# Mutating an antibody Fv against a heavy-metal-associated domain

Our target is a heavy-metal-associated domain-containing protein from Actinomycetota.

Target sequence: MSTLTFSVPGVSCAHCQAAIKSEVSTVAGVESVDVDLDAKVVTVTGEPLDEQAVLAAIDEAGYEVAA

Starting Fv, with VH and VL each numbered sequentially: VH: QVKLVESGGGVVQPGRSLRLSCEASGFTVSDYNMHWVRQAPGKGLEWVAVIYRNGGYKYYADSVKGRFTISRDNSKNTVFMQMDSLRAEDTAVYYCHRRPSALFRSPSYWGQGTLVTVSS VL: DIQMTQSPSTLSASVGDRVTITCRASQSIIDMLAWYQQKAGKAPKLLIYKASNLESGVPSRFSGSGSETDFTLTISSLQPDDVATYYCQQRFVRPYTFGQGTKVEIK

Folding the sequences together gives this model.
Amino acid sequence: MSTLTFSVPGVSCAHCQAAIKSEVSTVAGVESVDVDLDAKVVTVTGEPLDEQAVLAAIDEAGYEVAA
Amino acid sequence: QVKLVESGGGVVQPGRSLRLSCEASGFTVSDYNMHWVRQAPGKGLEWVAVIYRNGGYKYYADSVKGRFTISRDNSKNTVFMQMDSLRAEDTAVYYCHRRPSALFRSPSYWGQGTLVTVSS
Amino acid sequence: DIQMTQSPSTLSASVGDRVTITCRASQSIIDMLAWYQQKAGKAPKLLIYKASNLESGVPSRFSGSGSETDFTLTISSLQPDDVATYYCQQRFVRPYTFGQGTKVEIK
């Protein structure tokens, strides 16, 4: 079981959360997606995790991952 | 300089197939999610498909699902769309589109489009 | 699918006028709205993303506002170069639907 954590400063409401979850959940191996609206953090768990696919999904949802 | 060039459009009868190409220059196509958007003559824009940059994830509008296939050849820096079982309502200009990417801090680009006409 | 309704369908204005185009979503799309400009015979060009962010290279007379379901594109002082059809697009959930377009003309 692996975990990826991303800083996504643009998340602000439940619909942002829904968009990110919708895109990221289509990535194979993803078991859960948590979006912390206060911390502005996306946490993805699963096995195996393809980091580049998860990043592509967050980008498609329209959110910047902070370096 | 970033450029997208579509090709492969033409006139075909219903039920036939076409393969569209979108050749990219000035960027690596496998770094971006790539989209197809179409526009019927005199009509508005319709989103058609996306391929994620990692190549394994593809999504389609319901109107084309099961008939169209988006794909990519990284060695040619080119995105394709195979269009099978074409119908009159598929008549449109097809645009290849790269969205703005927050990951690469890069702007959006559109090709100039390629016309597909499906008529008896 | 989320329906996007633009108003007006056609707009005629004079050079220098303030122009306002609206776009309404059938359900909340938060701020996940883009505005495009398409000149006759050309590909669309992105103007505004995430409701209010101006794309690089777009003149500052263009601005976007709104959230949830009601969105506005404003041209503060219409120029001849702004003659085009304008489309909104929601980017919240697939399929990423467009409005039907607003044609802007000079009197």

Every structure and binding outcome here is a computed prediction, with no experimental measurement behind it.

## Round 1: VH Ser101Ala

What VH Ser101Ala is predicted to do to binding is weaken it. Our reference, the best design so far, is the starting Fv, where this CDR-H3 serine hydrogen-bonds to the target's Asp59. The mutant cannot be placed reliably, but alanine lacks the hydroxyl, so I suspect that bond matters.

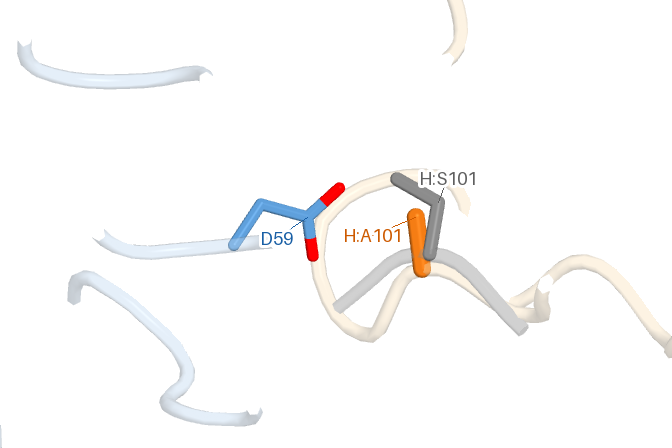
VH Ser101Ala overlaid on the reference pose near Asp59, with the old side chain gray, the new one orange and target residues blue. Dashes in these pictures mark polar contacts in a single prediction; a bond that most other predictions lack is treated as absent in the text.

## Round 2: VH Asn33Phe

If I had to sum up the prediction for VH Asn33Phe in a word, it'd be worse. This CDR-H1 asparagine hydrogen-bonds to the target's Glu60 and to the backbone of its Ala56. Phenylalanine is bulkier and can make neither bond, a plausible cause, though the mutant's pose is uncertain.

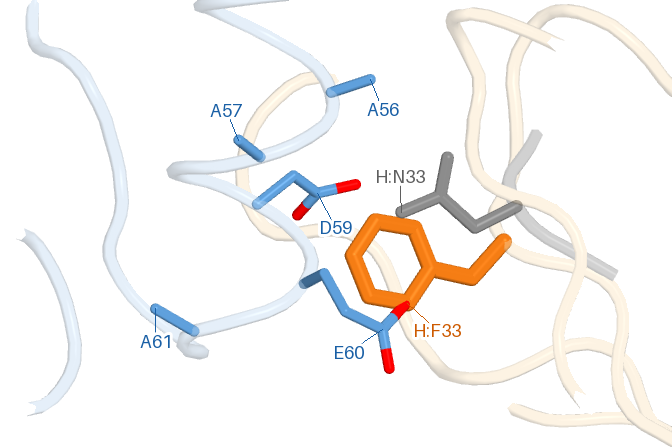
VH Asn33Phe overlaid on the reference pose near target Ala56, Asp59 and Glu60.

## Round 3: VL Tyr96His

With the reference as the baseline, VL Tyr96His lowers predicted affinity. The tyrosine, in CDR-L3, hydrogen-bonds to the target's Glu23. Histidine can donate a hydrogen bond too, but it is shorter and may not reach. Without a dependable pose, that remains a guess.

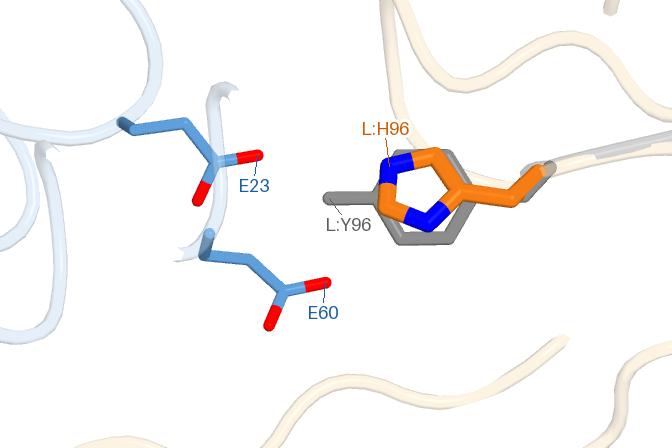
VL Tyr96His overlaid on the reference pose near target Glu23 and Glu60.

## Round 4: VL Tyr96Ala

The VL Tyr96Ala variant is expected to associate less readily than the reference. Alanine removes both the ring and the hydroxyl it presents to the target's Glu23. We get no trustworthy pose, and we can't separate the lost bond from the lost bulk.

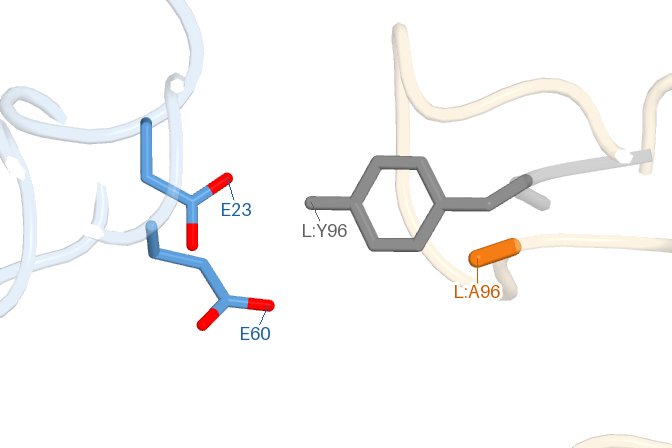
VL Tyr96Ala shown with target Glu23 and Glu60.

## Round 5: VH Asn33Ile

After VH Asn33Ile, the Fv is predicted to bind far more loosely. Isoleucine is closer to asparagine in size than phenylalanine is, but it is branched and nonpolar, offering no hydrogen bond to the target's Glu60 or Ala56 backbone. Why it fares so badly is unclear, since its placement is unresolved.

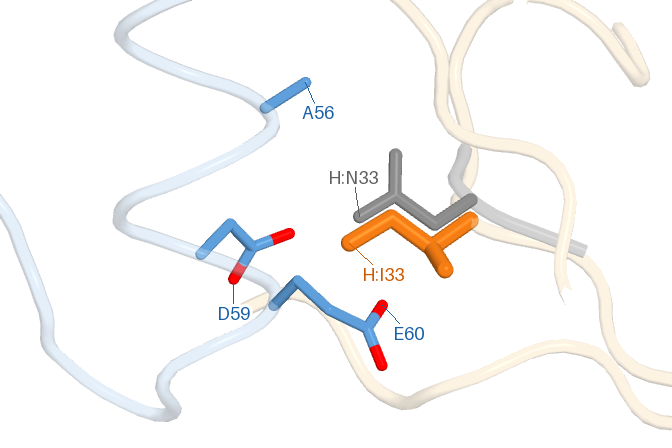
VH Asn33Ile overlaid on the reference pose near target Ala56, Asp59 and Glu60.

## Round 6: VH Asn54Tyr

What VH Asn54Tyr does to modelled binding is weaken it severely. This CDR-H2 asparagine rests against Ala53 on a target helix. A large ring may simply not fit there, although we have no reliable mutant structure to show a clash.

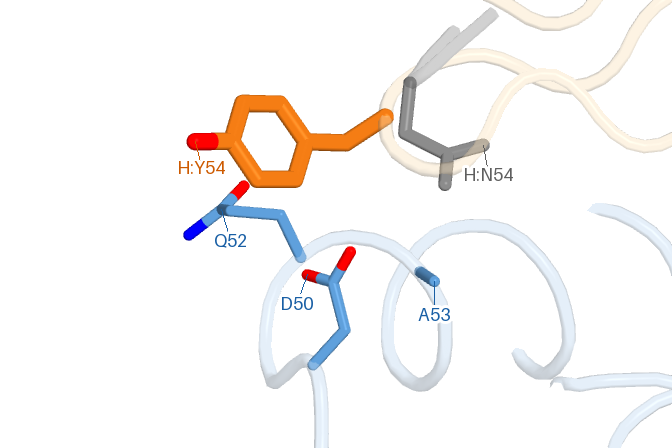
VH Asn54Tyr overlaid on the reference pose near target Asp50, Gln52 and Ala53.

## Round 7: VH His35Phe

In a word, the computed verdict on VH His35Phe is worse. The CDR-H1 histidine is another hydrogen-bond partner for the target's Glu60. Phenylalanine keeps a flat ring but has no nitrogens. The pose is doubtful, so I can only infer that the carboxylate needs a polar neighbor here.

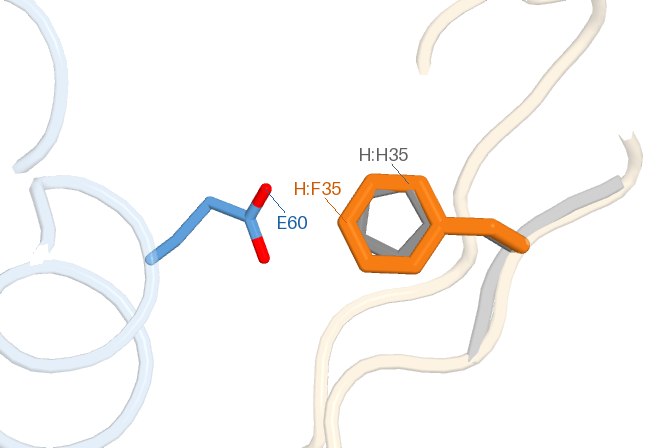
VH His35Phe overlaid on the reference pose near target Glu60.

## Round 8: VL Tyr96Pro

Measured against the reference prediction, VL Tyr96Pro lowers computed affinity. Proline has no donor to replace the tyrosine's bond to the target's Glu23. It also follows VL Pro95 and could reshape the loop, but the complex is too uncertain to tell.

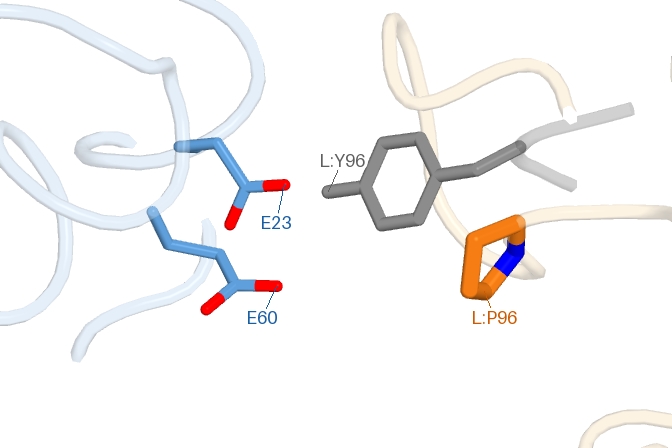
VL Tyr96Pro shown with target Glu23 and Glu60.

## Round 9: VH Asn33Lys

We expect the VH Asn33Lys variant to associate less readily than the reference. A positive charge beside the target's Glu60 sounds attractive, yet no convincing pose emerges. Taking this with phenylalanine and isoleucine, I infer that the site prefers a compact amide able to reach both Glu60 and the Ala56 backbone.

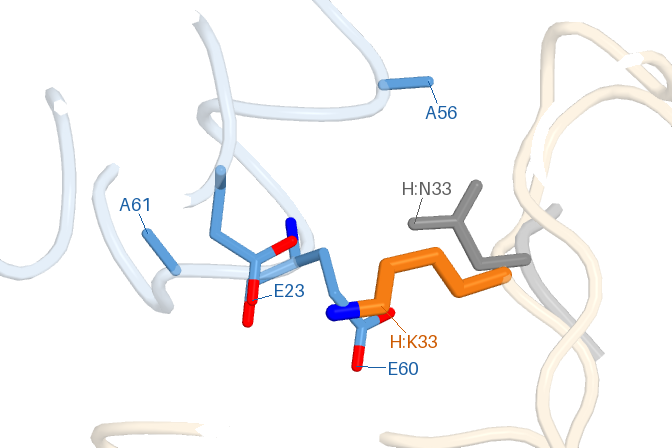
VH Asn33Lys overlaid on the reference pose near target Glu23, Ala56 and Glu60.

## Round 10: VH Tyr59Arg

After VH Tyr59Arg, the prediction is for looser binding. This CDR-H2 tyrosine only grazes the target's Thr26, and the arginine's position is undetermined, so the contacts don't explain the loss. We keep the starting Fv as our reference.

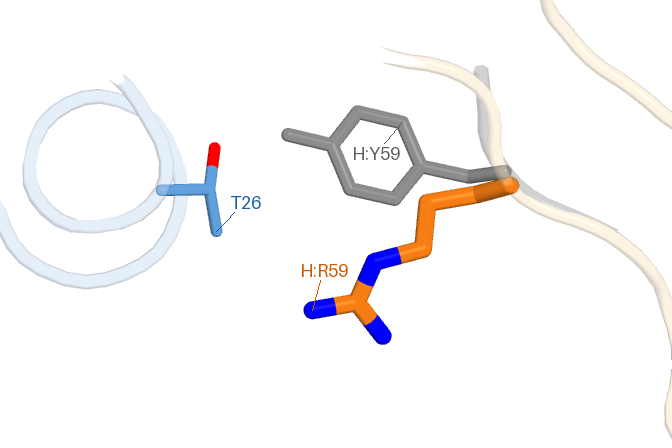
VH Tyr59Arg overlaid on the reference pose near target Thr26.

## Round 11: VH Leu103Ile

What VH Leu103Ile does to predicted binding is strengthen it. In CDR-H3, the leucine just brushes the target's Asp59, whereas isoleucine settles against both Asp59 and Glu64. Moving the branch closer to the backbone seems to suit this surface.

Look at the other chain, too. VL Met32 now contacts the target's Ala61, VL Arg91 forms a salt bridge with its Glu60, and VL Arg94 leans on its Thr26. The benefit may therefore come partly from a reseating of the whole Fv. This variant becomes the reference.

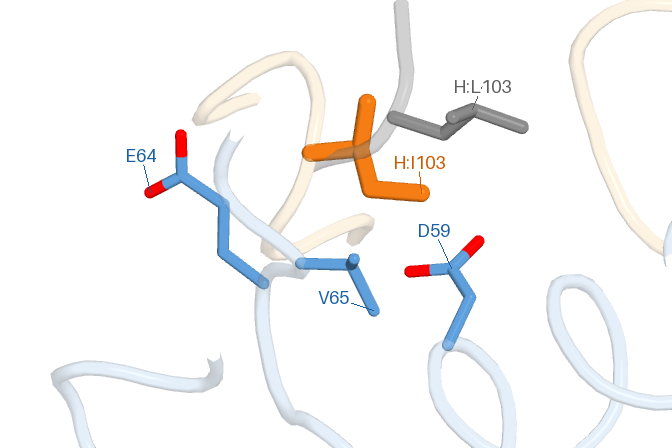
VH Leu103Ile shown with target Asp59, Glu64 and Val65.

## Round 12: VL Arg94Lys

My one-word summary of the prediction for VL Arg94Lys is better. In the current reference, this CDR-L3 arginine makes a salt bridge with the target's Glu23, and both hydrogen-bonds to and lies against its Thr26. Lysine keeps the salt bridge and hydrogen bond while giving up the packing.

Elsewhere, VH Tyr59 gains contact with the target's Thr26, and VL Phe92 with its Ala19. VL Met32 leaves the target's Ala61, and VL Lys50 loses a hydrogen bond to its Gly62 backbone. Perhaps the slimmer cation lets its neighbors move in, though the exchange is mixed. We carry Lys94 forward alongside VH Ile103.

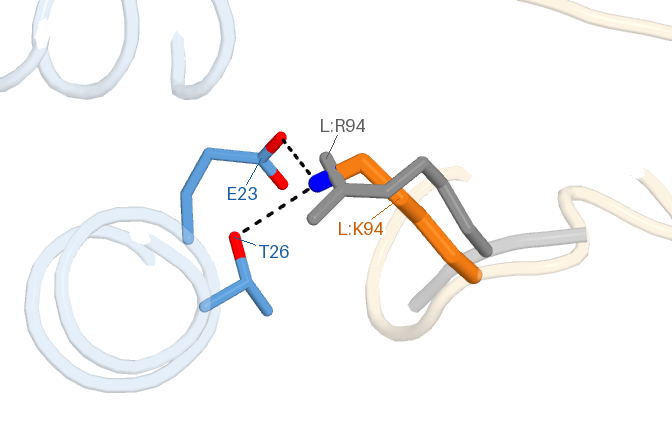
VL Arg94Lys shown with target Glu23 and Thr26.

## Round 13: VH Tyr57Phe

Taking that double mutant as the baseline, VH Tyr57Phe raises predicted affinity. The CDR-H2 tyrosine lies against the target's Val27, Ala28, Asp50 and Ala53, while phenylalanine keeps only Val27 and Ala53. VH Tyr59 also loses a hydrogen bond to the target's Thr26 backbone.

Those losses don't explain a gain. One possibility is that a plain ring suits this nonpolar patch, with no hydroxyl to strip of water. Phe57 joins the reference.

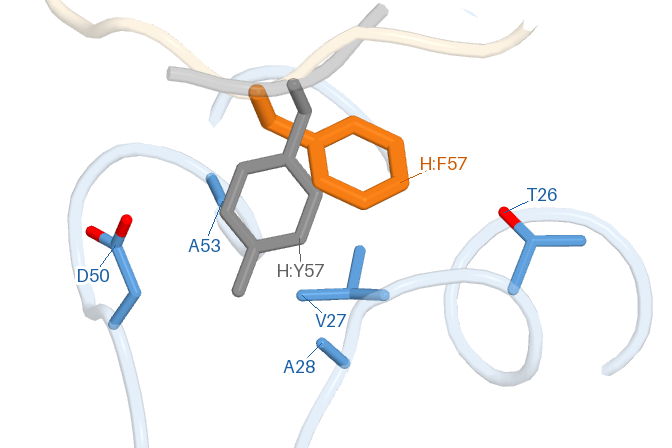
VH Tyr57Phe shown with target Val27, Ala28, Asp50 and Ala53.

## Round 14: VH Arg99Lys

The VH Arg99Lys variant is predicted to associate about as readily as the reference. This CDR-H3 arginine presses against the target's Glu60, hydrogen-bonds to its backbone and forms a salt bridge with its side chain. Lysine keeps all but the salt bridge. That bridge may be dispensable because Glu60 has other partners, including VL Arg91. With no clear gain, we retain arginine.

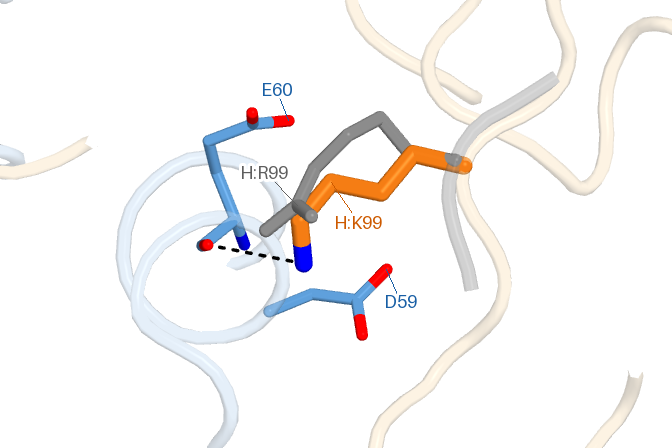
VH Arg99Lys shown with target Asp59 and Glu60.

## Round 15: VH Tyr52Glu

After VH Tyr52Glu, modelled binding is much looser. This CDR-H2 tyrosine spans two target helices, covering Ala53, Ala56 and Ala57 on one and hydrogen-bonding to Glu23 on the other. Glutamate removes the ring and brings negative charge toward the target's Glu23 and Glu60. Lost packing and repulsion are both plausible, but we lack a credible pose to distinguish them.

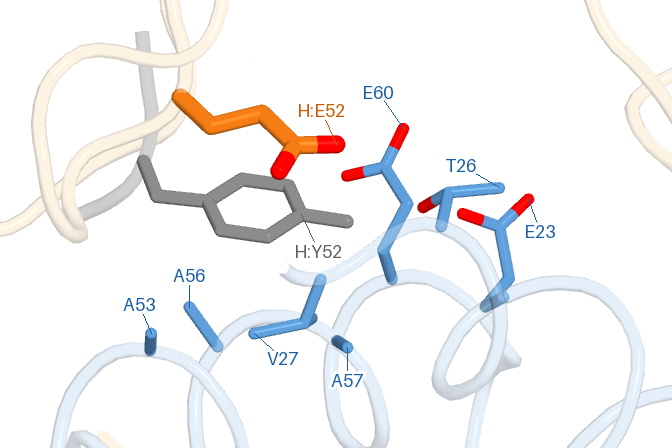
VH Tyr52Glu shown with target Glu23, Ala53, Ala56, Ala57 and Glu60.

## Round 16: VL Phe92Leu

What VL Phe92Leu is expected to do to binding is weaken it sharply. The CDR-L3 phenylalanine covers the target's Ala18, Ala19 and Ser22, and its backbone hydrogen-bonds to that serine. Leucine is still hydrophobic, yet the complex no longer takes a well-defined arrangement. My inference is that these small residues need a broad, flat ring over them.

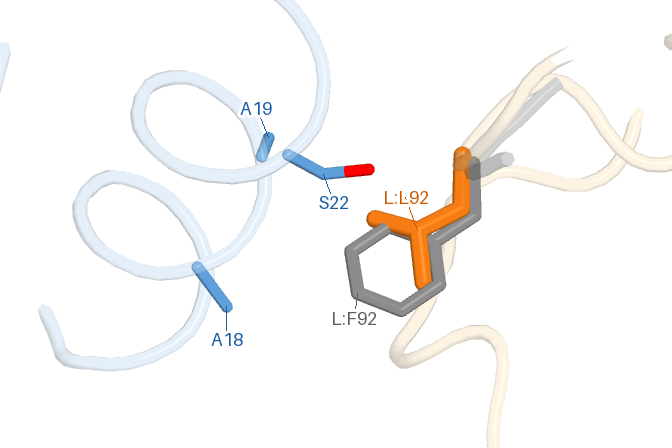
VL Phe92Leu overlaid on the reference pose near target Ala18, Ala19 and Ser22.

## Round 17: VH Arg53His

Put briefly, the prediction for VH Arg53His is far worse. In the reference, this CDR-H2 arginine runs along the target's Ala56 and makes a salt bridge with its Asp59. Histidine is shorter and mostly uncharged at neutral pH, so it probably can't do the same job, though its pose is unreliable.

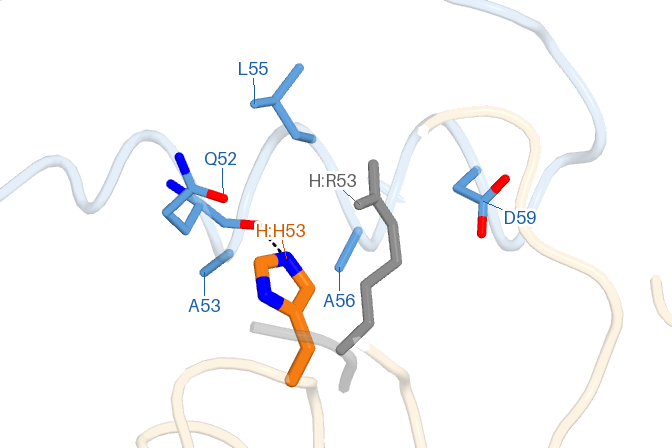
VH Arg53His shown with target Ala56 and Asp59 and their neighbors.

## Round 18: VL Tyr96Gln

Relative to the reference, VL Tyr96Gln greatly lowers predicted affinity. The tyrosine's hydrogen bond to the target's Glu23 disappears, and glutamine only skims Glu23 and Glu60. The disturbance spreads: VH Tyr52 loses contact with the target's Ala53, and VH Arg99 loses its packing and backbone hydrogen bond with the target's Glu60.

Histidine, alanine, proline and glutamine all fall short here. That suggests the site needs tyrosine's combination of bulk, reach and a hydroxyl. We keep the tyrosine.

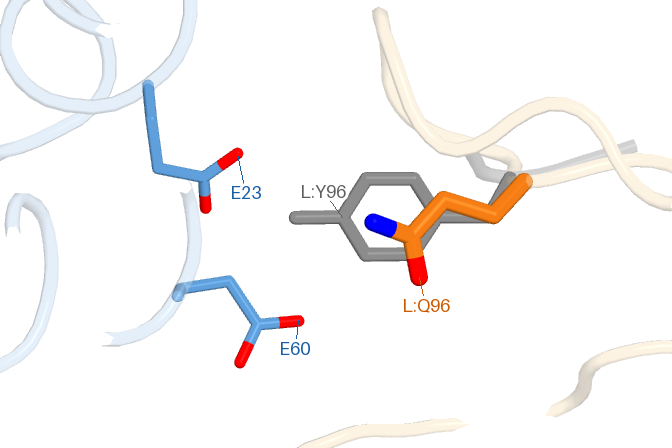
VL Tyr96Gln shown with target Glu23 and Glu60.

## The resulting design

The best design overall carries VH Leu103Ile, VL Arg94Lys and VH Tyr57Phe. It is predicted to bind far better than the starting Fv, and its interface is modelled with confidence.

Final sequence: VH: QVKLVESGGGVVQPGRSLRLSCEASGFTVSDYNMHWVRQAPGKGLEWVAVIYRNGGFKYYADSVKGRFTISRDNSKNTVFMQMDSLRAEDTAVYYCHRRPSAIFRSPSYWGQGTLVTVSS VL: DIQMTQSPSTLSASVGDRVTITCRASQSIIDMLAWYQQKAGKAPKLLIYKASNLESGVPSRFSGSGSETDFTLTISSLQPDDVATYYCQQRFVKPYTFGQGTKVEIK

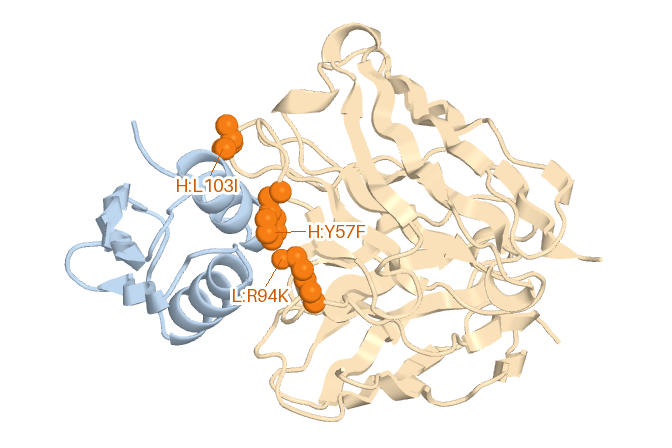
The whole final complex, with the target pale blue, the Fv pale orange and the side chains that differ from the start as orange spheres.

## What this target wants from a binder

So what do the predictions favor? First, well-placed partners for the target's acidic residues. Its Glu60 takes hydrogen bonds from VH Asn33 and His35 and salt bridges from VL Arg91 and VH Arg99, although lysine serves about equally at VH 99. Its Asp59 is met by the hydroxyl of VH Ser101 and the long cation of VH Arg53. Its Glu23 pairs with the hydroxyls of VH Tyr52 and VL Tyr96 and with a positive charge at VL 94, preferably lysine.

Second, they favor aromatic rings over the target's small side chains: VH Tyr52 on Ala53, Ala56 and Ala57, VH Phe57 on Val27 and Ala53, and VL Phe92 on Ala18, Ala19 and Ser22. At VH 103, isoleucine is preferred to leucine against the target's Asp59 and Glu64.

As for what to avoid, the predictions argue against swapping the partners of those acids for nonpolar or shorter side chains, putting an acid at VH 52, a large ring at VH 54 or leucine at VL 92. Adding positive charge is no shortcut either, as VH Asn33Lys and VH Tyr59Arg show. The predicted gains come from conservative mutations that keep the key polar contacts and appear to refine the fit around them.